The binder covers a mostly helical surface of a putative RNA polymerase ECF-subfamily sigma factor from Nocardioidaceae. Leucines, valines and tyrosines form a hydrophobic patch there, bordered by arginines and a few acidic side chains. The binder is a helical minibinder of 71 residues that lays its first helix across this patch.

Target sequence: MVTDADLAIEQLYLEHWHHLVRLSVLLVRDPGQAEEIAQDAFVELHRRWGRLDDPERAPAYLRQTVVNRSRSALRHRGVVQRHLARQHVVDLAPAADEPVLADSRRRLVLDALQRLPRRQREVLVLRYYLDLSEAEIAETLGISRGAVKSHASRGSATLRPLLEARDLKGGDR

Starting binder sequence: MKSDDSRVPHFKMAIGVIADGADEEARRMHKRLKKLFREVLENEDKNDKELMKELERAVDEFFEYIRRLRQ

Modelled complex:
């Protein structure tokens, strides 16, 4: 049986799935976990559909859920790694990231994003990959527009020299 | 995965960051590129070769301009 929530969620999925997976991949850098996080956001939206104050805010809700679950995933990853190392049990490496690499500039961007402080990385991903306005980023992250500007400015200043350094030997063949 | 348009978002990111810190001309070129990125992404299922060529040309032009600024 198909409900009104089912139809609405299907439409949001068709419109937003790829953007949400991309957001999650850029935050956790594990494609399998990233898809799981994006799926969980839609499951959570479905469960809460009847309680949503404003259905037009569903895209913001999905982004908020992805960011929050990505943060949680990174915290749990650190805890698990410390626990396993302390026990001297079989070394369970995390799933290998994809790789990469036909375009060294793409790899440079991804690596540089991972070196940023969490809030700066989140702001830049939302700003440049998802094209959100400062107001939309502020809503998604629960911070002021001034803080969004500050994180964007600091993150961009860190990234810009790396992205302009086109003579780096590993980059061009 | 379906198409190899995953490269477009990374070029979009790099150009935005570089243009915001450069000069007025770079920011102008970036505005034009924003439209092209959007058009390519919205029409990815149509495989518009002419649109993709236009995007590639504009990306090359932007990086060539940035290289001249550094010199």
């Amino acid at each position: 049986m198909v409900t009104d929530a089912d139809l609405a969620i299907e439409q949001l999925y068709l419109e937003h799935w790829h953007h949400l997976v991309r957001l999650s991949v850029l935050l956790v850098r594990d494609p399998g976990q990233a898809e799981e996080i994006a799926q969980d956001a839609f499951v959570e939206l479905h469960r809460r559909w009847g309680r949503l104050d404003d259905p037009e805010r569903a895209p913001a809700y999905l982004r908020q859920t992805v960011v929050n679950r990505s943060r949680s995933a990174l915290r749990h990853r650190g805890v698990v790694q410390r626990h396993l190392a302390r026990q001297h049990v079989v070394d369970l490496a995390p799933a290998a990231d994809e790789p990469v690499l036909a375009d060294s500039r793409r790899r440079l961007v991804l690596d540089a994003l991972q070196r940023l402080p969490r809030r700066q990385r989140e702001v830049l991903v939302l700003r440049y990959y998802l094209d959100l306005s400062e107001a939309e980023i502020a809503e998604t992250l629960g911070i002021s527009r001034g803080a969004v500007k500050s994180h964007a400015s600091r993150g961009s200043a860190t990234l810009r020299p790396l992205l302009e350094a086109r003579d780096l030997k590993g980059g061009d063949r | 995965m379906k198409s190899d348009d995953s490269r477009v978002p990374h070029f979009k990111m790099a150009i935005g960051v570089i243009a915001d810190g450069a000069d007025e001309e770079a920011r102008r070129m970036h505005k034009r590129l924003k439209k092209l990125f959007r058009e390519v992404l919205e029409n990815e299922d149509k495989n518009d070769k002419e649109l993709m060529k236009e995007l590639e040309r504009a990306v090359d032009e932007f990086f060539e301009y940035i290289r001249r600024l550094r010199q």

Every structure and binding outcome here comes from computation rather than experiment. Each step mutates the incumbent, the best design so far, and is compared with it.

## Step 1: Arg7→Asp

Binder Arg7, in helix 1, has no lasting contact with the target. With Arg7→Asp, the modelled complex seems more tightly bound, and the variant becomes the incumbent. Asp7 forms a salt bridge with target Arg106, so reversing the charge probably suits this basic edge of the site.

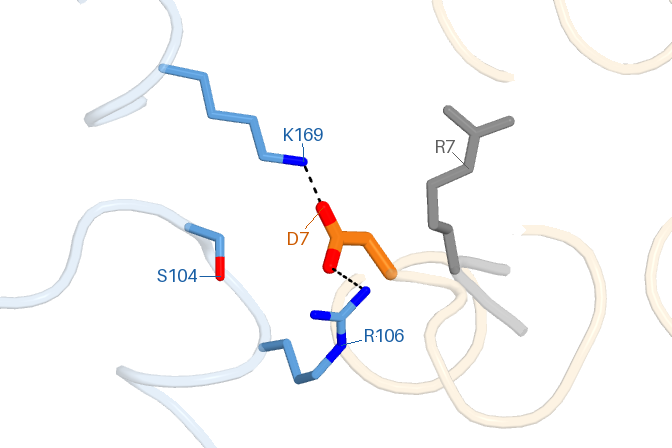
Arg7→Asp, with the old side chain gray, the new one orange, and target Ser104, Arg106 and Lys169 blue. Throughout, dashed lines are the polar contacts of just the one model drawn; only those that persist from model to model count as bonds in the text.

## Step 2: Asp5→Ile

Binder Asp5, early in helix 1, also lacks a steady partner. With isoleucine in its place, the binder is predicted to bind better, and the mutation is kept. Ile5 makes no consistent target contact either, so its contacts do not explain the gain.

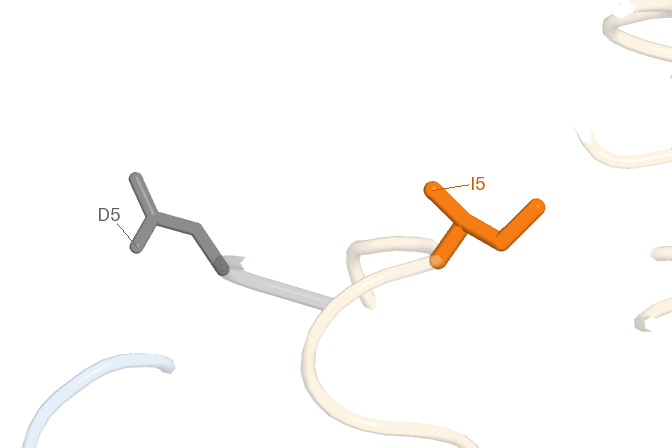
Asp5→Ile, with the old binder laid onto the new pose and no target residue near enough to draw.

## Step 3: Ser6→Glu

Binder Ser6, in helix 1, hydrogen-bonds to target Arg106. Following Ser6→Glu, the computed complex is about equally stable, and the incumbent stands. Glu6 rests against Arg106, and binder Lys2 gains a backbone hydrogen bond to target Arg105, but binder Arg67 nears the like-charged target Lys169. Gains and losses may cancel.

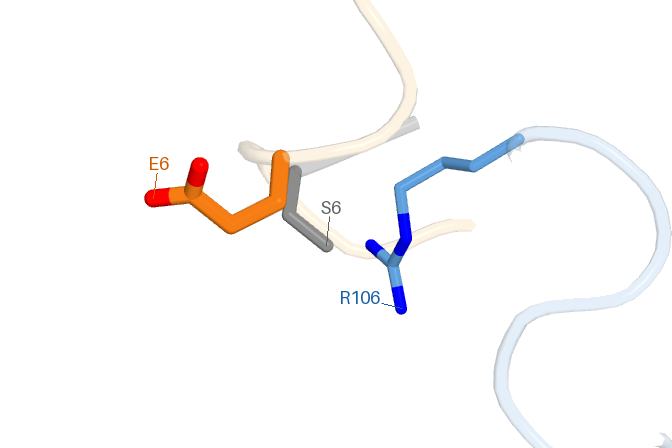
Ser6→Glu beside target Arg106.

## Step 4: Lys12→Trp

Binder Lys12, in helix 1, forms a salt bridge with target Asp131. With Lys12→Trp, the predicted complex seems far more loosely bound, so lysine stays. The variant has no reliable placement on the target. A bulky, neutral ring cannot replace the charge pair, which may account for the loss.

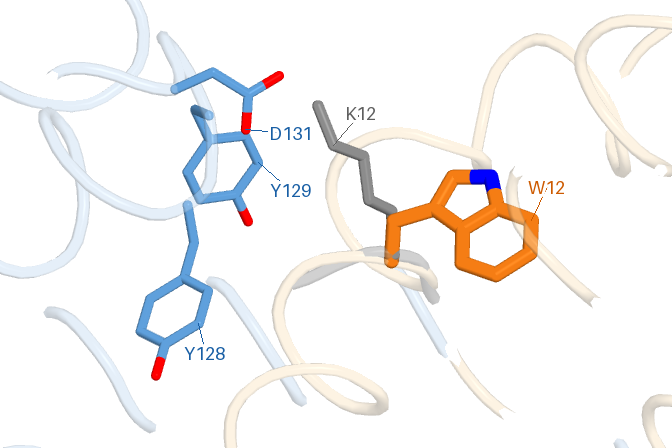
Lys12→Trp with target Tyr128, Tyr129 and Asp131.

## Step 5: Met13→Val and Asp20→Trp

In helix 1, binder Met13 nestles among target Leu113, Leu124, Tyr128, Tyr129 and Leu159. Binder Asp20 pairs with target Arg127, and both hydrogen-bonds to and leans on Tyr128. With valine and tryptophan in their places, the binder is expected to bind worse, and neither is kept.

Val13 reaches only target Leu26 and Tyr129, while Trp20 lies against Tyr128 without the polar bonds. Among other shifts, binder His10 trades target Tyr129 for Leu26. Thinner packing and the lost salt bridge could both contribute, and this step cannot separate them.

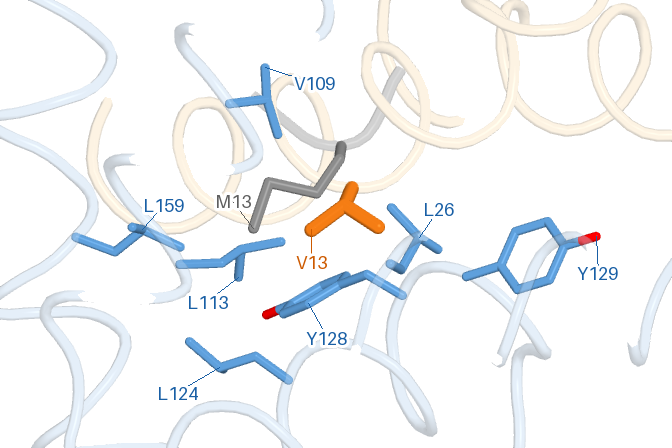
Met13→Val among target residues including Leu26, Leu113, Tyr128, Tyr129 and Leu159.

## Step 6: Phe63→Tyr

Binder Phe63, in helix 3, has no regular target contact. Following Phe63→Tyr, the modelled complex is about as stable as before, and phenylalanine stays. Tyr63 only grazes target Arg105, Leu163 and Arg166, so the added hydroxyl seems to offer little.

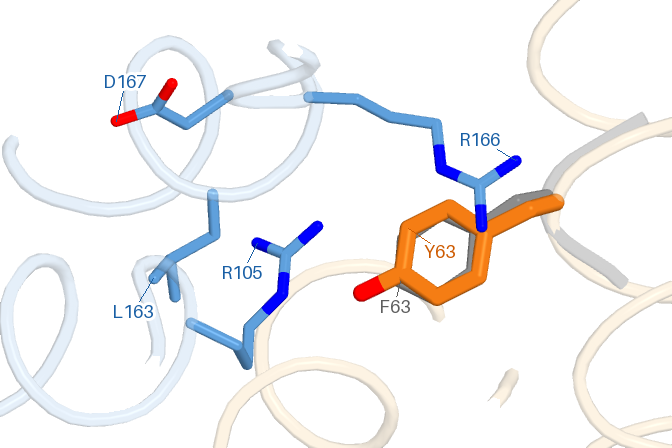
Phe63→Tyr with target Arg105, Leu163, Arg166 and Asp167.

## Step 7: Asp20→Met

Binder Asp20, the partner of target Arg127 and Tyr128, now changes alone. With Asp20→Met, the computed complex seems much more loosely bound, and the mutation is dropped. No dependable binding arrangement emerges. Methionine, like tryptophan, lacks the carboxylate, suggesting that the salt bridge and hydrogen bond matter. Why the paired mutations of step 5 cost less is unclear.

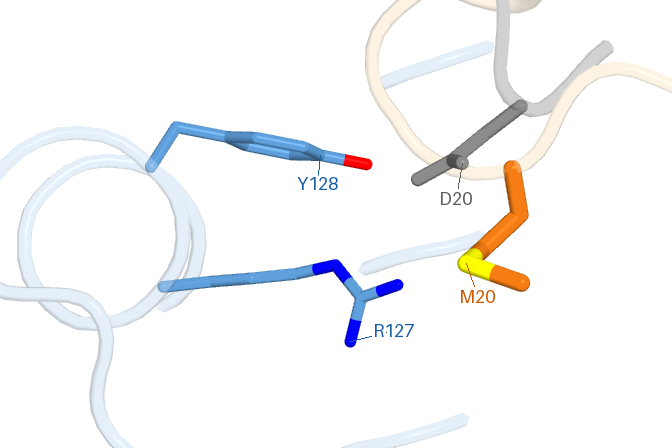
Asp20→Met laid onto the earlier design's pose, with target Arg127 and Tyr128.

## Step 8: Phe63→Ser

Binder Phe63 still has no steady hold on the target. With serine in its place, the binder is predicted to bind far worse, and the incumbent stands. The variant's position on the target is uncertain. Since tyrosine is tolerated, the aromatic ring may support the binder's own fold.

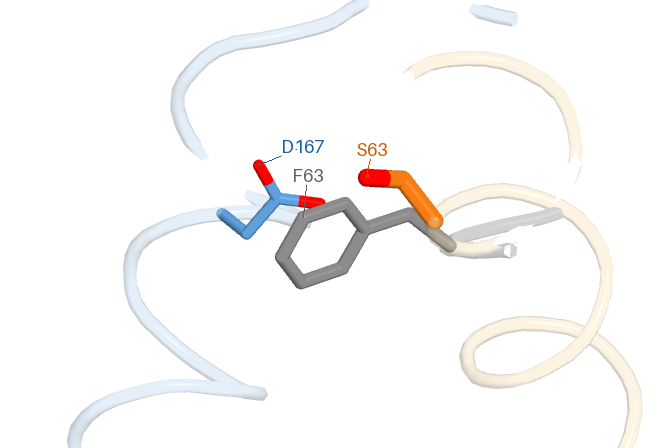
Phe63→Ser laid onto the earlier design's pose, with target Asp167.

## Step 9: Lys12→Phe

This mutation replaces binder Lys12, the charge partner of target Asp131. Following Lys12→Phe, the predicted complex is far less stable, and lysine is retained. The variant finds no convincing fit. Two aromatic replacements now fare alike, which points to the lost charge, although ring bulk could also matter.

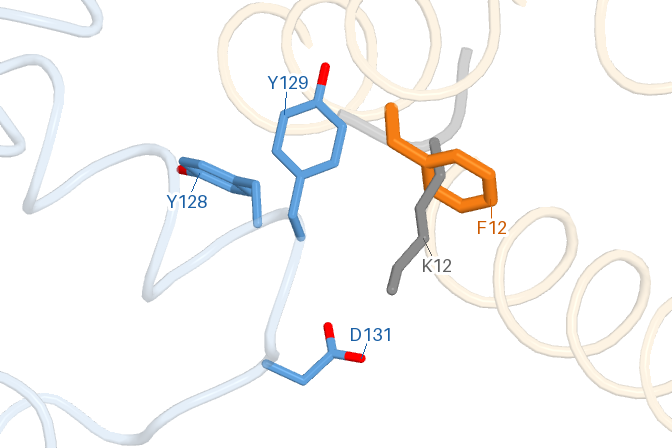
Lys12→Phe laid onto the earlier design's pose, with target Tyr128, Tyr129 and Asp131.

## Step 10: Ser6→Gln

Binder Ser6 still hydrogen-bonds to target Arg106. With Ser6→Gln, the modelled complex seems about as tightly bound, so serine stays. Gln6 lies against Arg106, as glutamate does in step 3, apparently trading a hydrogen bond for packing of similar value.

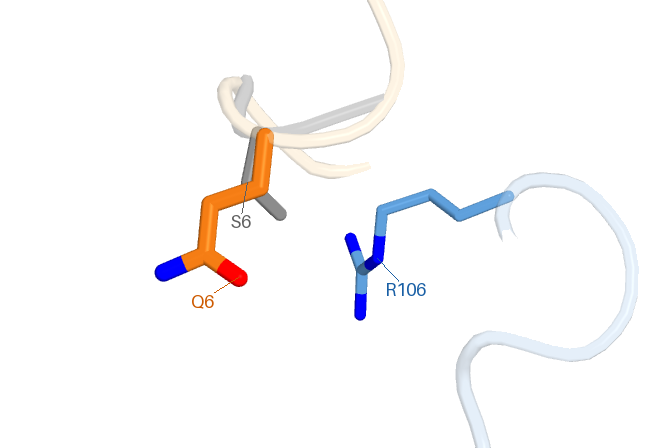
Ser6→Gln beside target Arg106.

## Step 11: Arg67→Tyr

Binder Arg67, in helix 3, has no persistent target partner. With tyrosine in place, the binder is expected to bind about the same, and the incumbent is unchanged. Tyr67 settles against target Arg166, a peripheral contact that seems to add little.

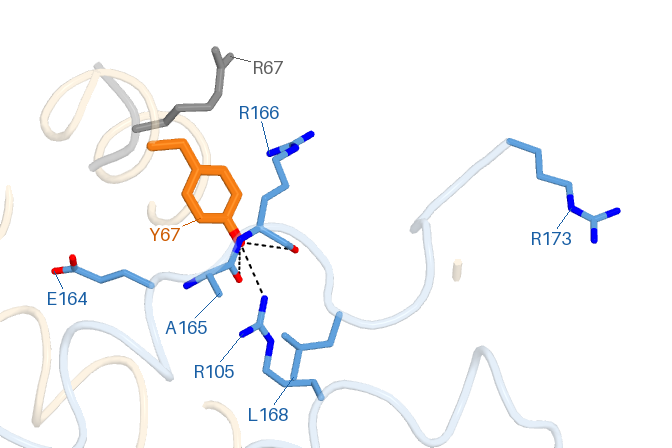
Arg67→Tyr with target residues including Glu164, Arg166, Leu168 and Arg173.

## Step 12: Ile18→Trp

Binder Ile18, in helix 1, sits against target Leu163 and Glu164. Following Ile18→Trp, the computed complex is less stable, and isoleucine stays. Trp18 meets target Arg160 instead, while binder Ala14 and Val17 lose target Leu163, and binder Ile66 loses target Glu164. The large ring probably disturbs its neighbours' fit.

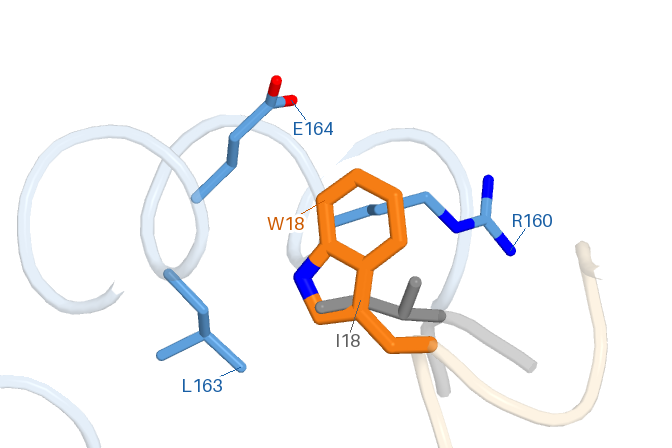
Ile18→Trp with target Arg160, Leu163 and Glu164.

## Step 13: Phe11→Gln

Binder Phe11, in helix 1, rests on target Arg105. With Phe11→Gln, the predicted complex seems far more loosely bound, and the mutation is discarded. The variant cannot be placed with confidence. An aromatic ring offers arginine a broad surface that glutamine may be unable to replace.

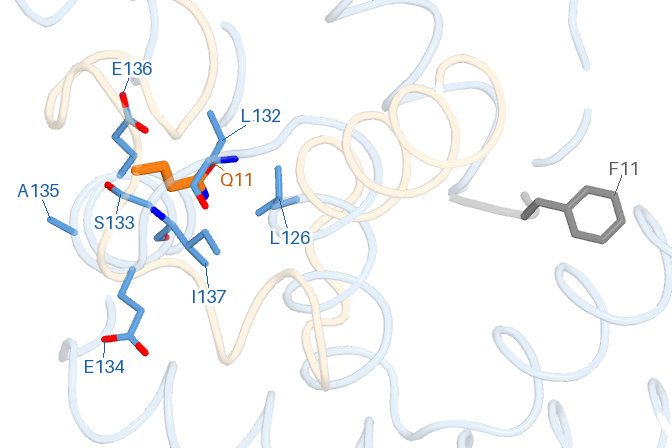
Phe11→Gln laid onto the earlier design's pose, with target Leu126 and Leu132 through Ile137.

## Step 14: Ser3→Ile and Met13→Ile

Binder Ser3, in the opening loop, brushes target Arg105, while binder Met13 occupies the hydrophobic patch around target Leu113 and Tyr128. With isoleucine at both positions, the binder is predicted to bind better, and both mutations enter the incumbent.

Ile3 still only skims Arg105, whereas Ile13 fits against target Leu26, Val125, Tyr128 and Tyr129. Binder Lys2 gains a backbone hydrogen bond to target Arg105, binder Lys12 leans on Tyr129, and binder Glu44 pairs with target Arg22. Binder His10 and Ile66 lose target Tyr129 and Glu164, respectively. Repacking around position 13 is a plausible cause, but neither mutation is tested alone.

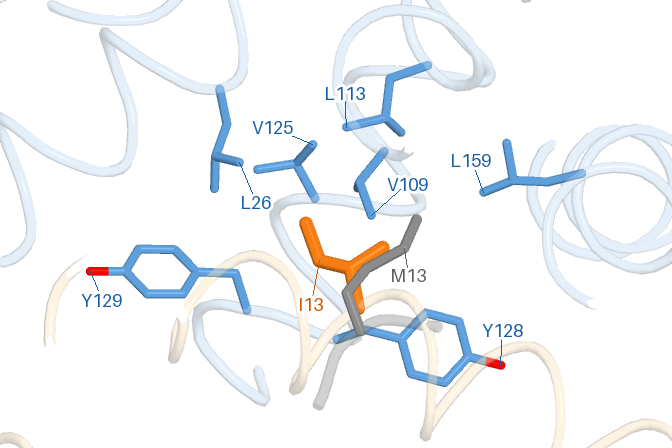
Met13→Ile among target residues including Leu26, Val125, Tyr128 and Tyr129.

## Step 15: Ile13→Ser

Binder Ile13 now contacts target Leu26, Val125, Tyr128 and Tyr129. Following Ile13→Ser, the modelled complex is much less stable, so isoleucine remains. No trustworthy pose appears. Serine is probably too small and polar for this patch, in keeping with the thinner packing of valine in step 5.

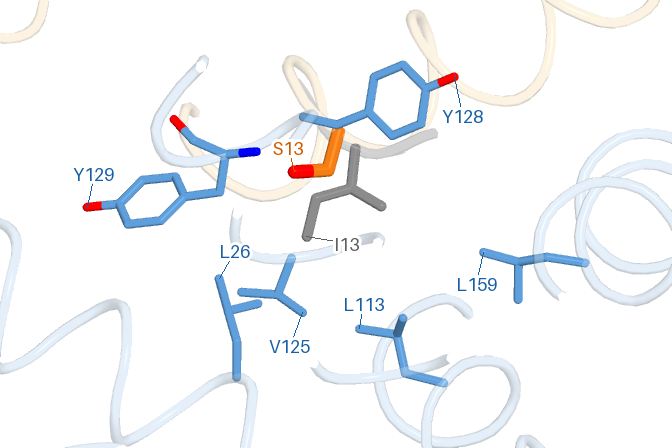
Ile13→Ser laid onto the earlier design's pose, with target residues including Leu26, Val125, Tyr128 and Tyr129.

## Step 16: Gly16→Val

Binder Gly16, in helix 1, lightly touches target Tyr128. With Gly16→Val, the computed complex seems far more loosely bound, and glycine stays. Val16 presses on Tyr128 and the binder shifts. Its His10 and Phe63 gain contacts, but its Lys2 and Asp7 lose their bonds to target Arg105, and its Pro9 leaves target Arg22. Having no side chain likely lets the helix approach closely here.

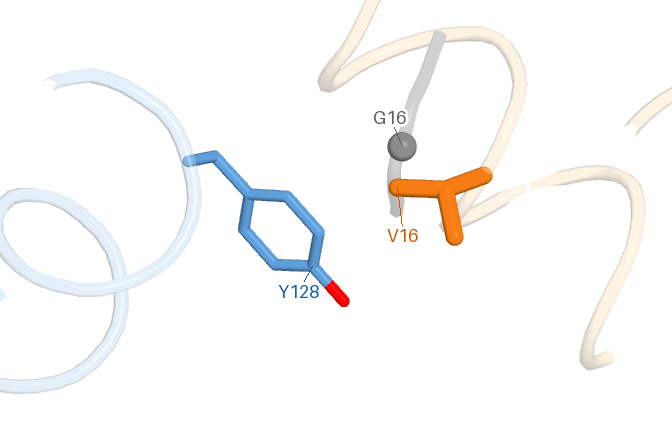
Gly16→Val beside target Tyr128.

## Step 17: His10→Tyr

Binder His10, in helix 1, lies against target Arg106, Val109 and Leu110. With tyrosine in place, the binder is expected to bind about equally well, and histidine is retained. Tyr10 keeps those partners and adds target Leu26, but binder Ile13 loses target Val125, perhaps an even exchange.

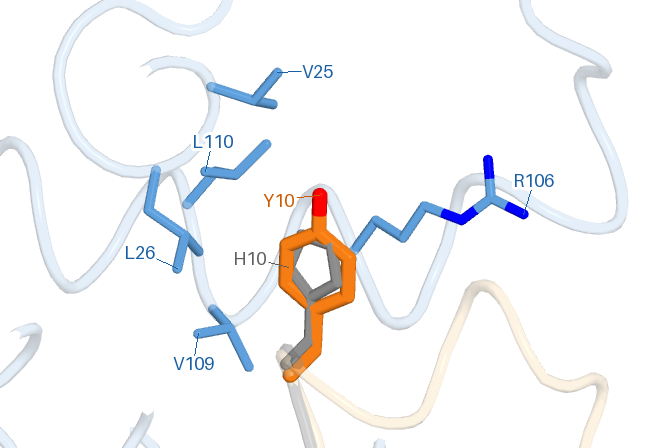
His10→Tyr with target Val25, Leu26, Arg106, Val109 and Leu110.

## Step 18: Ser6→Glu

Binder Ser6 still hydrogen-bonds to target Arg106, in an incumbent that now carries Ile3 and Ile13. Following Ser6→Glu, the predicted complex is more stable, and the mutation is kept. Glu6 forms a salt bridge with target Arg22, and binder Asp4 forms one with Arg106, though binder Phe63 loses target Lys169. The same mutation is neutral in step 3, so the changes of step 14 may have brought Arg22 within reach.

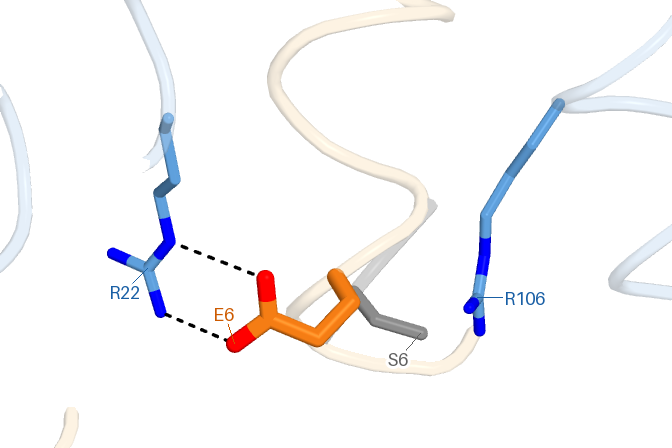
Ser6→Glu with target Arg22 and Arg106.

## The resulting design

The best design overall carries Ser3→Ile, Asp5→Ile, Ser6→Glu, Arg7→Asp and Met13→Ile. It is predicted to bind far better than the start, and its interface is modelled with confidence.

Final binder sequence: MKIDIEDVPHFKIAIGVIADGADEEARRMHKRLKKLFREVLENEDKNDKELMKELERAVDEFFEYIRRLRQ

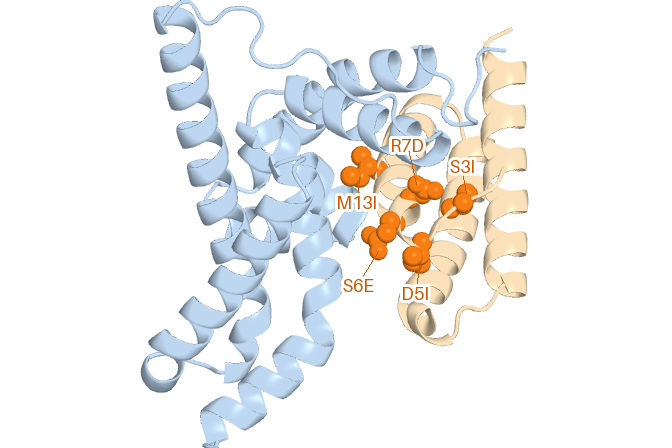
The whole final complex, with the target pale blue, the binder pale orange and the side chains that differ from the start as orange spheres.

## What this target wants

The predictions favor an interface carried by binder helix 1, with a hydrophobic middle and charged ends. Position 13 suits a substantial nonpolar side chain, isoleucine or methionine, against target Tyr128 and Tyr129. Binder Gly16 leaves room for Tyr128, and binder Ala14, Val17 and Ile18 cover target Leu163, although Ala14 and Val17 are never varied. Binder position 10 accepts histidine or tyrosine, and aromatic rings are favored at 11 and 63, the latter perhaps for the fold.

Around this core, the predictions favor complementary charges: binder Lys12 for target Asp131, binder Asp20 for target Arg127, binder Asp7 for target Arg105 and Arg106, and, in the final background, binder Glu6 for target Arg22. They argue against hydrophobic replacements at binder positions 12 and 20, added bulk at 16 and 18, and smaller polar side chains at 11, 13 and 63.